# Minibinder variants against ribosomal protein uL29

The target was the bacterial large ribosomal subunit protein uL29.

Target sequence: MTKAKDLRVLADVELEEKLEETKRELFTLRFQLATAQSTNTARLSHLKKEVARLLTLKAERDASSKDKGAGR

Starting binder sequence: PSEAERLIAEILRLIDIMKSKGALSPRMVSAVRAQVEAVAADGSFFEKTRVGILKDIKAILENKLRKYEAAINN

Predicted complex (target, then binder):
Amino acid sequence: MTKAKDLRVLADVELEEKLEETKRELFTLRFQLATAQSTNTARLSHLKKEVARLLTLKAERDASSKDKGAGR
Amino acid sequence: PSEAERLIAEILRLIDIMKSKGALSPRMVSAVRAQVEAVAADGSFFEKTRVGILKDIKAILENKLRKYEAAINN
Repeated sequence: MTKAKDLRVLADVELEEKLEETKRELFTLRFQLATAQSTNTARLSHLKKEVARLLTLKAERDASSKDKGAGR
Repeated sequence: PSEAERLIAEILRLIDIMKSKGALSPRMVSAVRAQVEAVAADGSFFEKTRVGILKDIKAILENKLRKYEAAINN
């Protein structure tokens, strides 16, 4: 289950760590599927969506940080 | 060479060993080589993440080989 509101409370460092962890988990699962060590395709789909959400959130924060000096 | 380049070479060598021992089917060999090459070529990975994925892949293959060898020795 995606917990987008929980992701929003992460500090920037924690967001980067979560993104890296999720990417690593995604590729590790793909490899386990390829070697018949897993059959969990639902988890694969979930992880792909989680990476996309984390990237979107990071882009939003990067844009907000740039606006602080100009828009305040 | 970078750590990622060394890991890739080690992993590809391990895949060939596992193929020759029968621990990976020809289909698995093709699939796992393709995934290793995709990790190596994908520019969207931070280098730390690429190295981590390659370490995980190597450990997964080593574990599969150990299980395979234990099964044929028993």

All structures and outcomes here were computed predictions, with no confirmation by experiment.

## Design 1: M28I, I57L

In the starting binder, M28 in helix 2 rested on target T35, and I57 in helix 3 lay against target F31. With M28I and I57L, predicted affinity showed no real departure from the parent sequence, which was retained.

I28 only grazed target A34 and T35, while L57 still met target F31. These conservative hydrophobic swaps seemed to be tolerated, at least together.

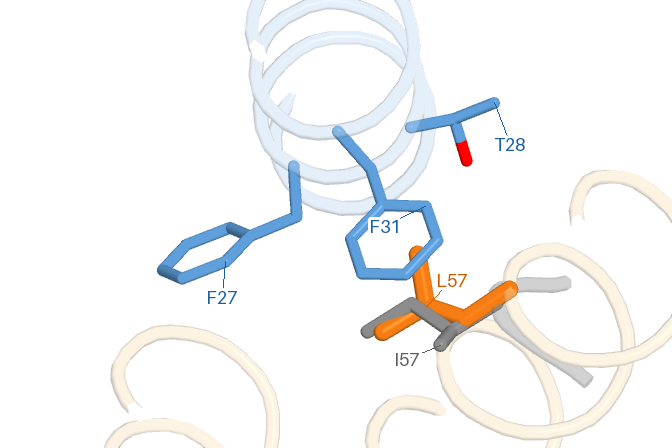
I57L near target F27, T28 and F31, with the old side chain in gray, the new one in orange and target residues in blue. The close-ups each come from a single predicted structure, whose polar contacts are dashed; the text goes by what most predictions agree on, which may be fewer bonds.

## Design 2: K48D, I60M

Both mutations fell in binder helix 3, where K48 had no steady target partner and I60 contacted target F31 and Q32. The variant's modelled grip was looser than before, and it was dropped.

The binder could not be placed with confidence, so no contacts explained the loss. The charge reversal, the longer side chain at position 60, or both could have been responsible.

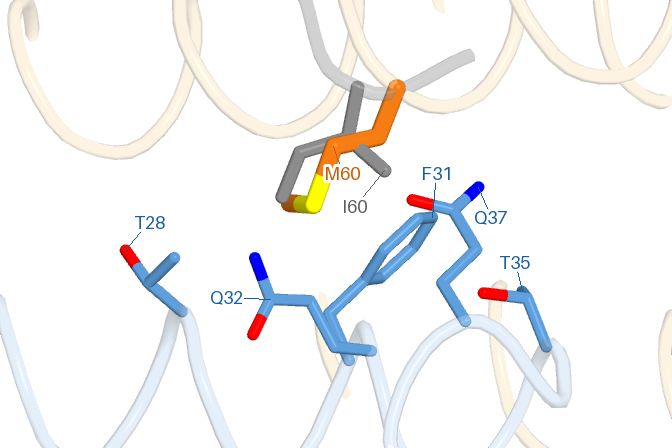
I60M with target T28, F31, Q32, T35 and Q37.

## Design 3: I57M

I57M exchanged a branched helix 3 side chain that touched target F31 for a flexible, unbranched one. The variant was predicted to gain affinity and became the parent sequence.

M57 kept the contact with target F31, and binder V36 now reached the same ring. Methionine often fits well against aromatic faces, and its flexibility may have let both helices settle around this one.

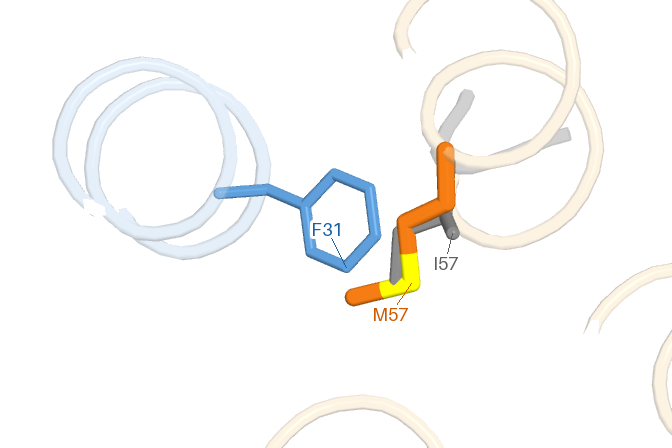
I57M beside target F31.

## Design 4: V39W, I60H

V39 in binder helix 2 sat against target F27, while I60 touched target F31 and Q32 and hydrogen bonded through its backbone to target Q37. The binder bearing V39W and I60H was expected to stick far worse than the parent sequence and was set aside.

No reliable pose emerged. Two rings in place of compact aliphatic groups could have crowded the interface, but their effects were not separated.

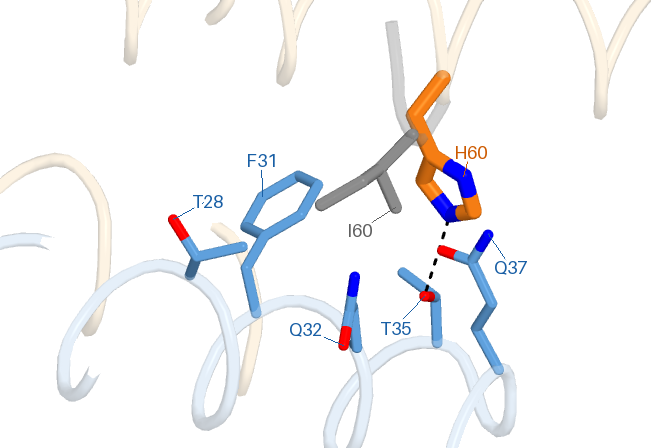
I60H with target T28, F31, Q32, T35 and Q37.

## Design 5: F45L

F45, in a binder loop, leaned on target K23 and F27. Computed affinity improved with F45L, and the mutation joined I57M in the parent sequence.

L45 touched the same residues, so the contacts alone did not explain the gain. A smaller hydrophobic side chain may simply have fitted the space more comfortably.

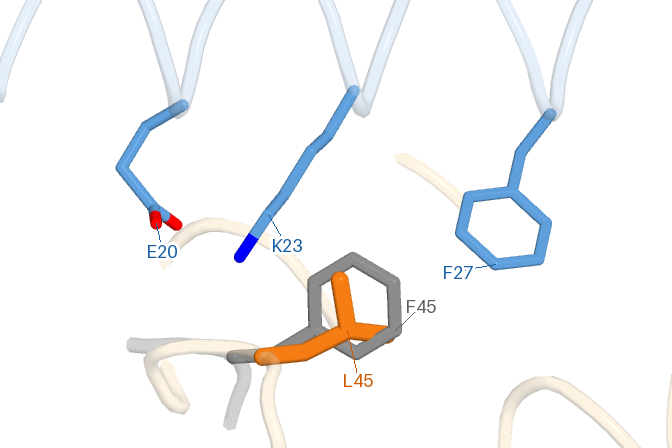
F45L near target E20, K23 and F27.

## Design 6: G52S, I53R

In binder helix 3, the G52 backbone hydrogen bonded to target R24, and I53 nestled against target R24 and F27. With G52S and I53R, the predicted grip was far looser, and neither was kept.

S52 hardly reached target R24. R53 retained the isoleucine's partners but brought its positive charge close to that same arginine. Elsewhere, binder M28, M57 and K64 gained contacts, while Q35 and L45 lost some. Charge repulsion was a plausible cause, although the lost backbone bond at position 52 may also have mattered.

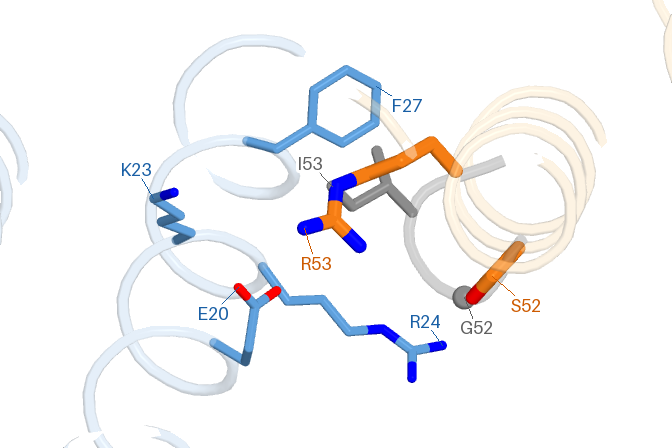
G52S and I53R with target E20, K23, R24 and F27.

## Design 7: V32W

V32W put a large ring in binder helix 2, where valine had contacted target F31. The variant was computed to lose affinity, so valine stayed.

W32 touched target F31 and T35 and hydrogen bonded to the backbone of target A34. However, binder Q35 lost its contact with target R30 and its bond to the target F31 backbone. The added bulk probably disturbed its neighbor's fit.

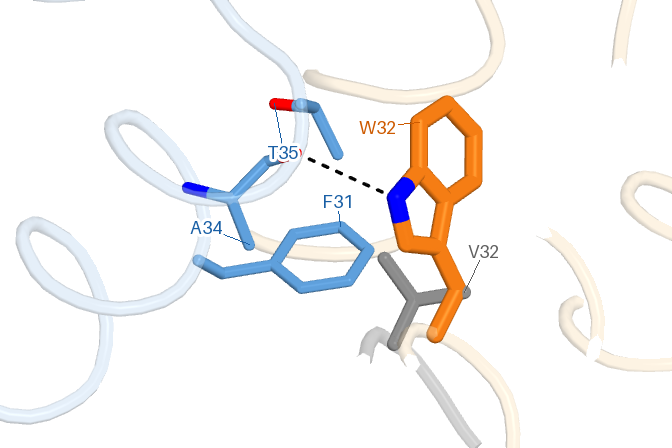
V32W near target F31, A34 and T35.

## Design 8: Q35D

Binder Q35, in helix 2, lay along target R30 and F31 and hydrogen bonded to the latter's backbone. The binder bearing Q35D was predicted to stick about as well as the parent sequence, which remained unchanged.

D35 still touched target F31 and formed a salt bridge with target R30. The new charge pair may have roughly compensated for the missing hydrogen bond.

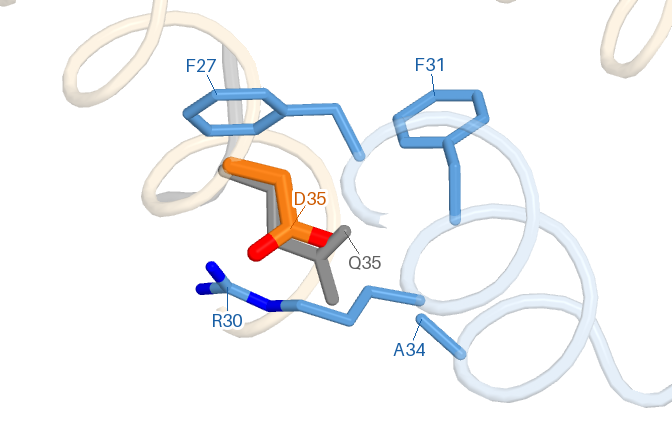
Q35D with target F27, R30, F31 and A34.

## Design 9: M28Y, S44Y

By this stage, binder M28 only brushed target A34, T35 and A36, while the backbone of loop residue S44 hydrogen bonded to target K23. With M28Y and S44Y, predicted affinity declined sharply, and the pair was discarded.

Y28 scarcely met target A34, and Y44 merely skimmed target K23, without the backbone bond. Binder V32 picked up a contact with target A34. Losing the loop's hydrogen bond may have hurt, but neither tyrosine was tested alone.

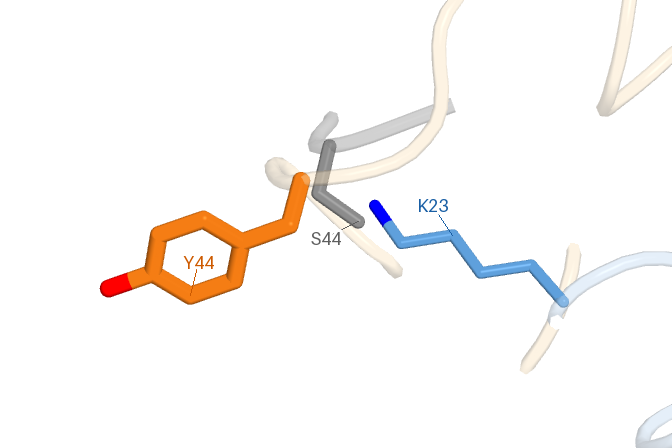
S44Y beside target K23.

## Design 10: I60T, N63K

In binder helix 3, I60 touched target F31, Q32 and Q37, and both its backbone and N63 hydrogen bonded to that Q37. With I60T and N63K, the modelled grip was tighter than before, and both entered the parent sequence.

T60 preserved the isoleucine's contacts, whereas K63 made only glancing contact with target Q37. No added interaction accounted for the gain. Threonine, still branched but smaller and more polar, may have suited the neighboring glutamines, though the credit belonged to the pair.

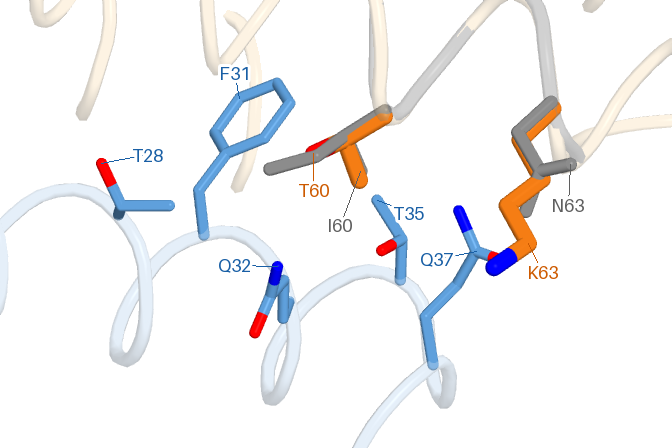
I60T and N63K with target T28, F31, Q32, T35 and Q37.

## Design 11: T60R

T60R placed a long, charged side chain where the binder's threonine met target F31, Q32 and Q37. The variant was expected to lose a great deal of affinity, and T60 was retained.

R60 touched only target F31. Binder Q35 let go of that residue, and binder D56 lost its salt bridge to target R24, although binder A31 gained a contact with target A34. Arginine was probably too large for the site and shifted the surrounding interface.

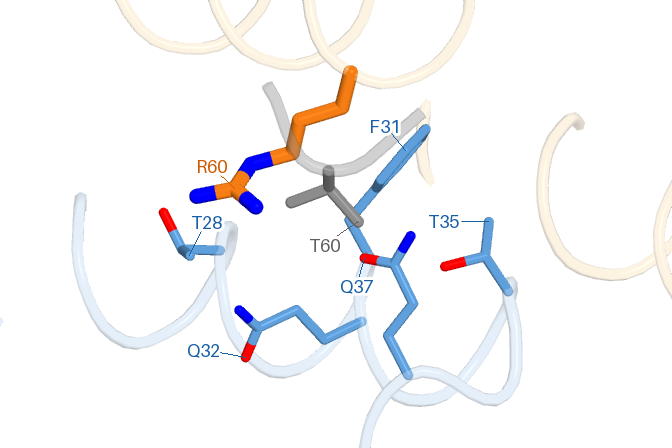
T60R with target T28, F31, Q32, T35 and Q37.

## Design 12: Q35W

Binder Q35 still contacted target R30 and F31, with a hydrogen bond to the latter's backbone. The binder bearing Q35W was modelled as sticking worse than the parent sequence and was not pursued.

W35 covered target R30, F31 and A34 but lacked the hydrogen bond. Binder K67 gained a bond to target Q37, while binder L45 and K64 lost their packing against target K23 and T35, respectively. Unlike aspartate, tryptophan offered no compensating salt bridge, and its bulk may have nudged the binder out of position.

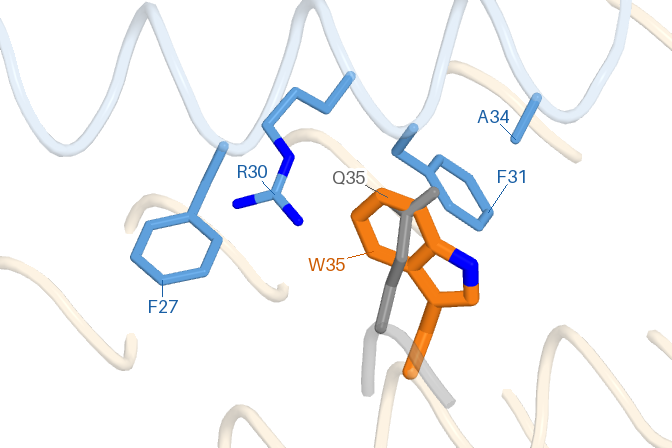
Q35W near target F27, R30, F31 and A34.

## Design 13: V39Y

V39Y enlarged the helix 2 residue that rested on target F27. Computed affinity fell far below that of the parent sequence, so valine remained.

Y39 stayed on target F27 and hydrogen bonded to its backbone, but binder Q35 lost contact with target R30, and binder S44 lost its bond to target K23. The site seemed to lack room for a large ring, consistent with the design containing V39W.

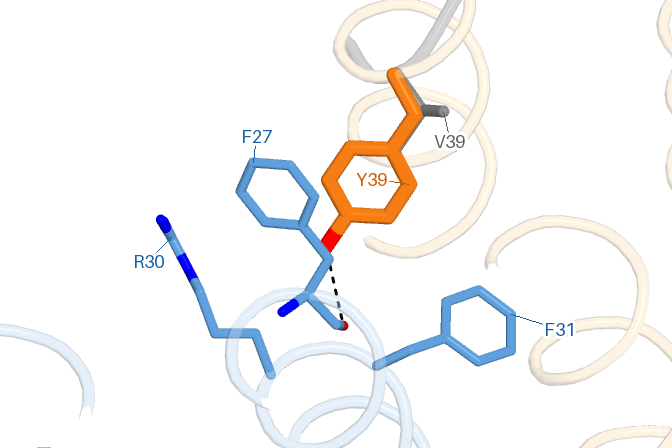
V39Y with target F27, R30 and F31.

## Design 14: I53A

I53A trimmed the helix 3 side chain lying against target R24 and F27 to a methyl group. The predicted grip was far looser than before, and the mutation was rejected.

The binder's placement was too uncertain to assign contacts. The loss suggested that isoleucine supplied important hydrophobic packing that alanine was too short to provide.

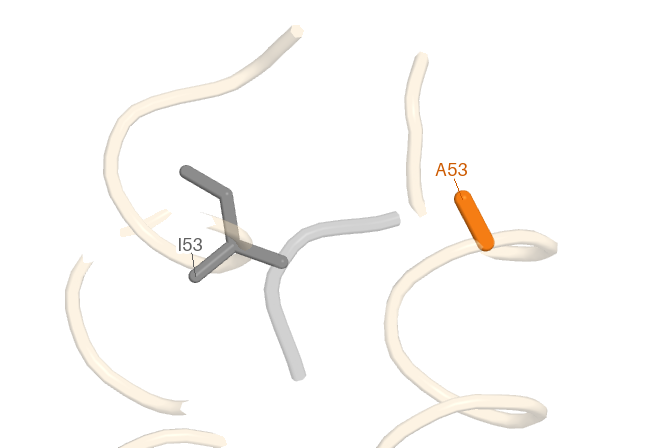
I53A, with the parent binder overlaid on the variant's pose.

## Design 15: A31F, L61V

Binder A31 in helix 2 lightly brushed target A34, and L61 in helix 3 sat on target F31. The variant with A31F and L61V was predicted to lose affinity and was not carried forward.

The new phenylalanine reached target F31 and A34, and V61 still met target F31. Binder M57 and K67 gained contacts, but binder Q35 lost target R30 and its bond to the target backbone, and binder L45 lost target K23. Either mutation could have caused this apparently unfavorable rearrangement.

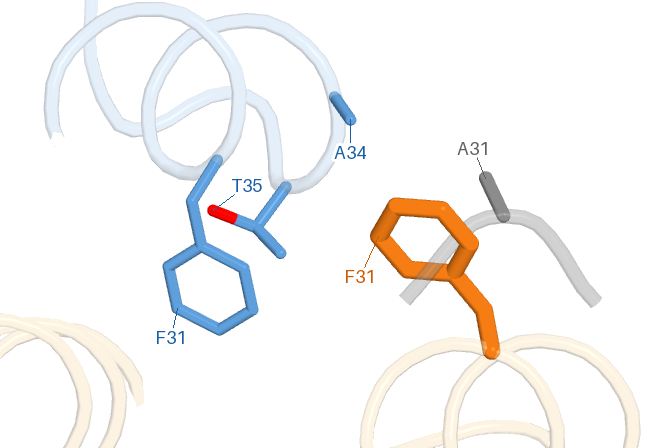
Binder mutation A31F near target F31, A34 and T35.

## Design 16: K64H

K64 in binder helix 3 lay against target T35 and hydrogen bonded to its backbone. The binder bearing K64H was expected to stick worse than the parent sequence, so lysine stayed.

H64 only grazed target T35 and Q37, and the hydrogen bond was gone. Histidine probably lacked the reach and flexibility to replace lysine.

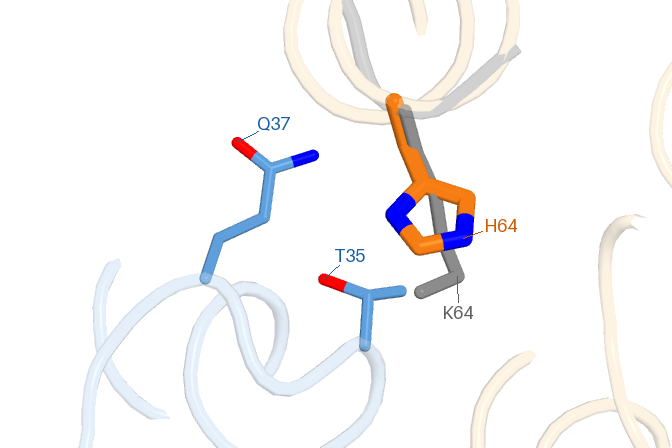
K64H beside target T35 and Q37.

## Final sequence

The best overall was design 10, which carried F45L, I57M, I60T and N63K. It was predicted to bind far better than the starting binder, and its interface was modelled with confidence.

Final binder sequence: PSEAERLIAEILRLIDIMKSKGALSPRMVSAVRAQVEAVAADGSLFEKTRVGILKDMKATLEKKLRKYEAAINN

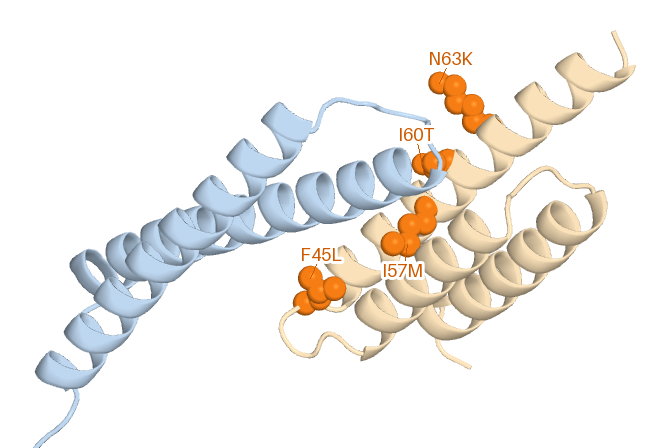
The whole final complex, with the target in pale blue, the binder in pale orange and side chains that differ from the start as orange spheres.

## What the target wanted from a binder

The predictions favored moderately sized hydrophobic side chains around target F27 and F31. Binder V39, L45 and I53 met the first ring, while V32, M57 and L61 gathered around the second. Position 60 did best with a compact, branched residue, with threonine preferred when accompanied by K63.

Polar contacts bordered this core. Binder D56 paired with target R24 and hydrogen bonded to target T28, and the long K64 reached the target T35 backbone. The binder's S44 and G52 backbones bonded to target K23 and R24, while its F46 and T49 met target E20. Binder position 35 accepted either a hydrogen-bonding glutamine or a salt-bridging aspartate.

The predictions disfavored large aromatics at binder positions 32, 35 and 39, alanine at 53, arginine at 60 and histidine at 64. Positive charge at 53, beside target R24, also looked unfavorable, though it was tested only alongside G52S. Bulkier residues that added contacts of their own repeatedly cost established ones elsewhere.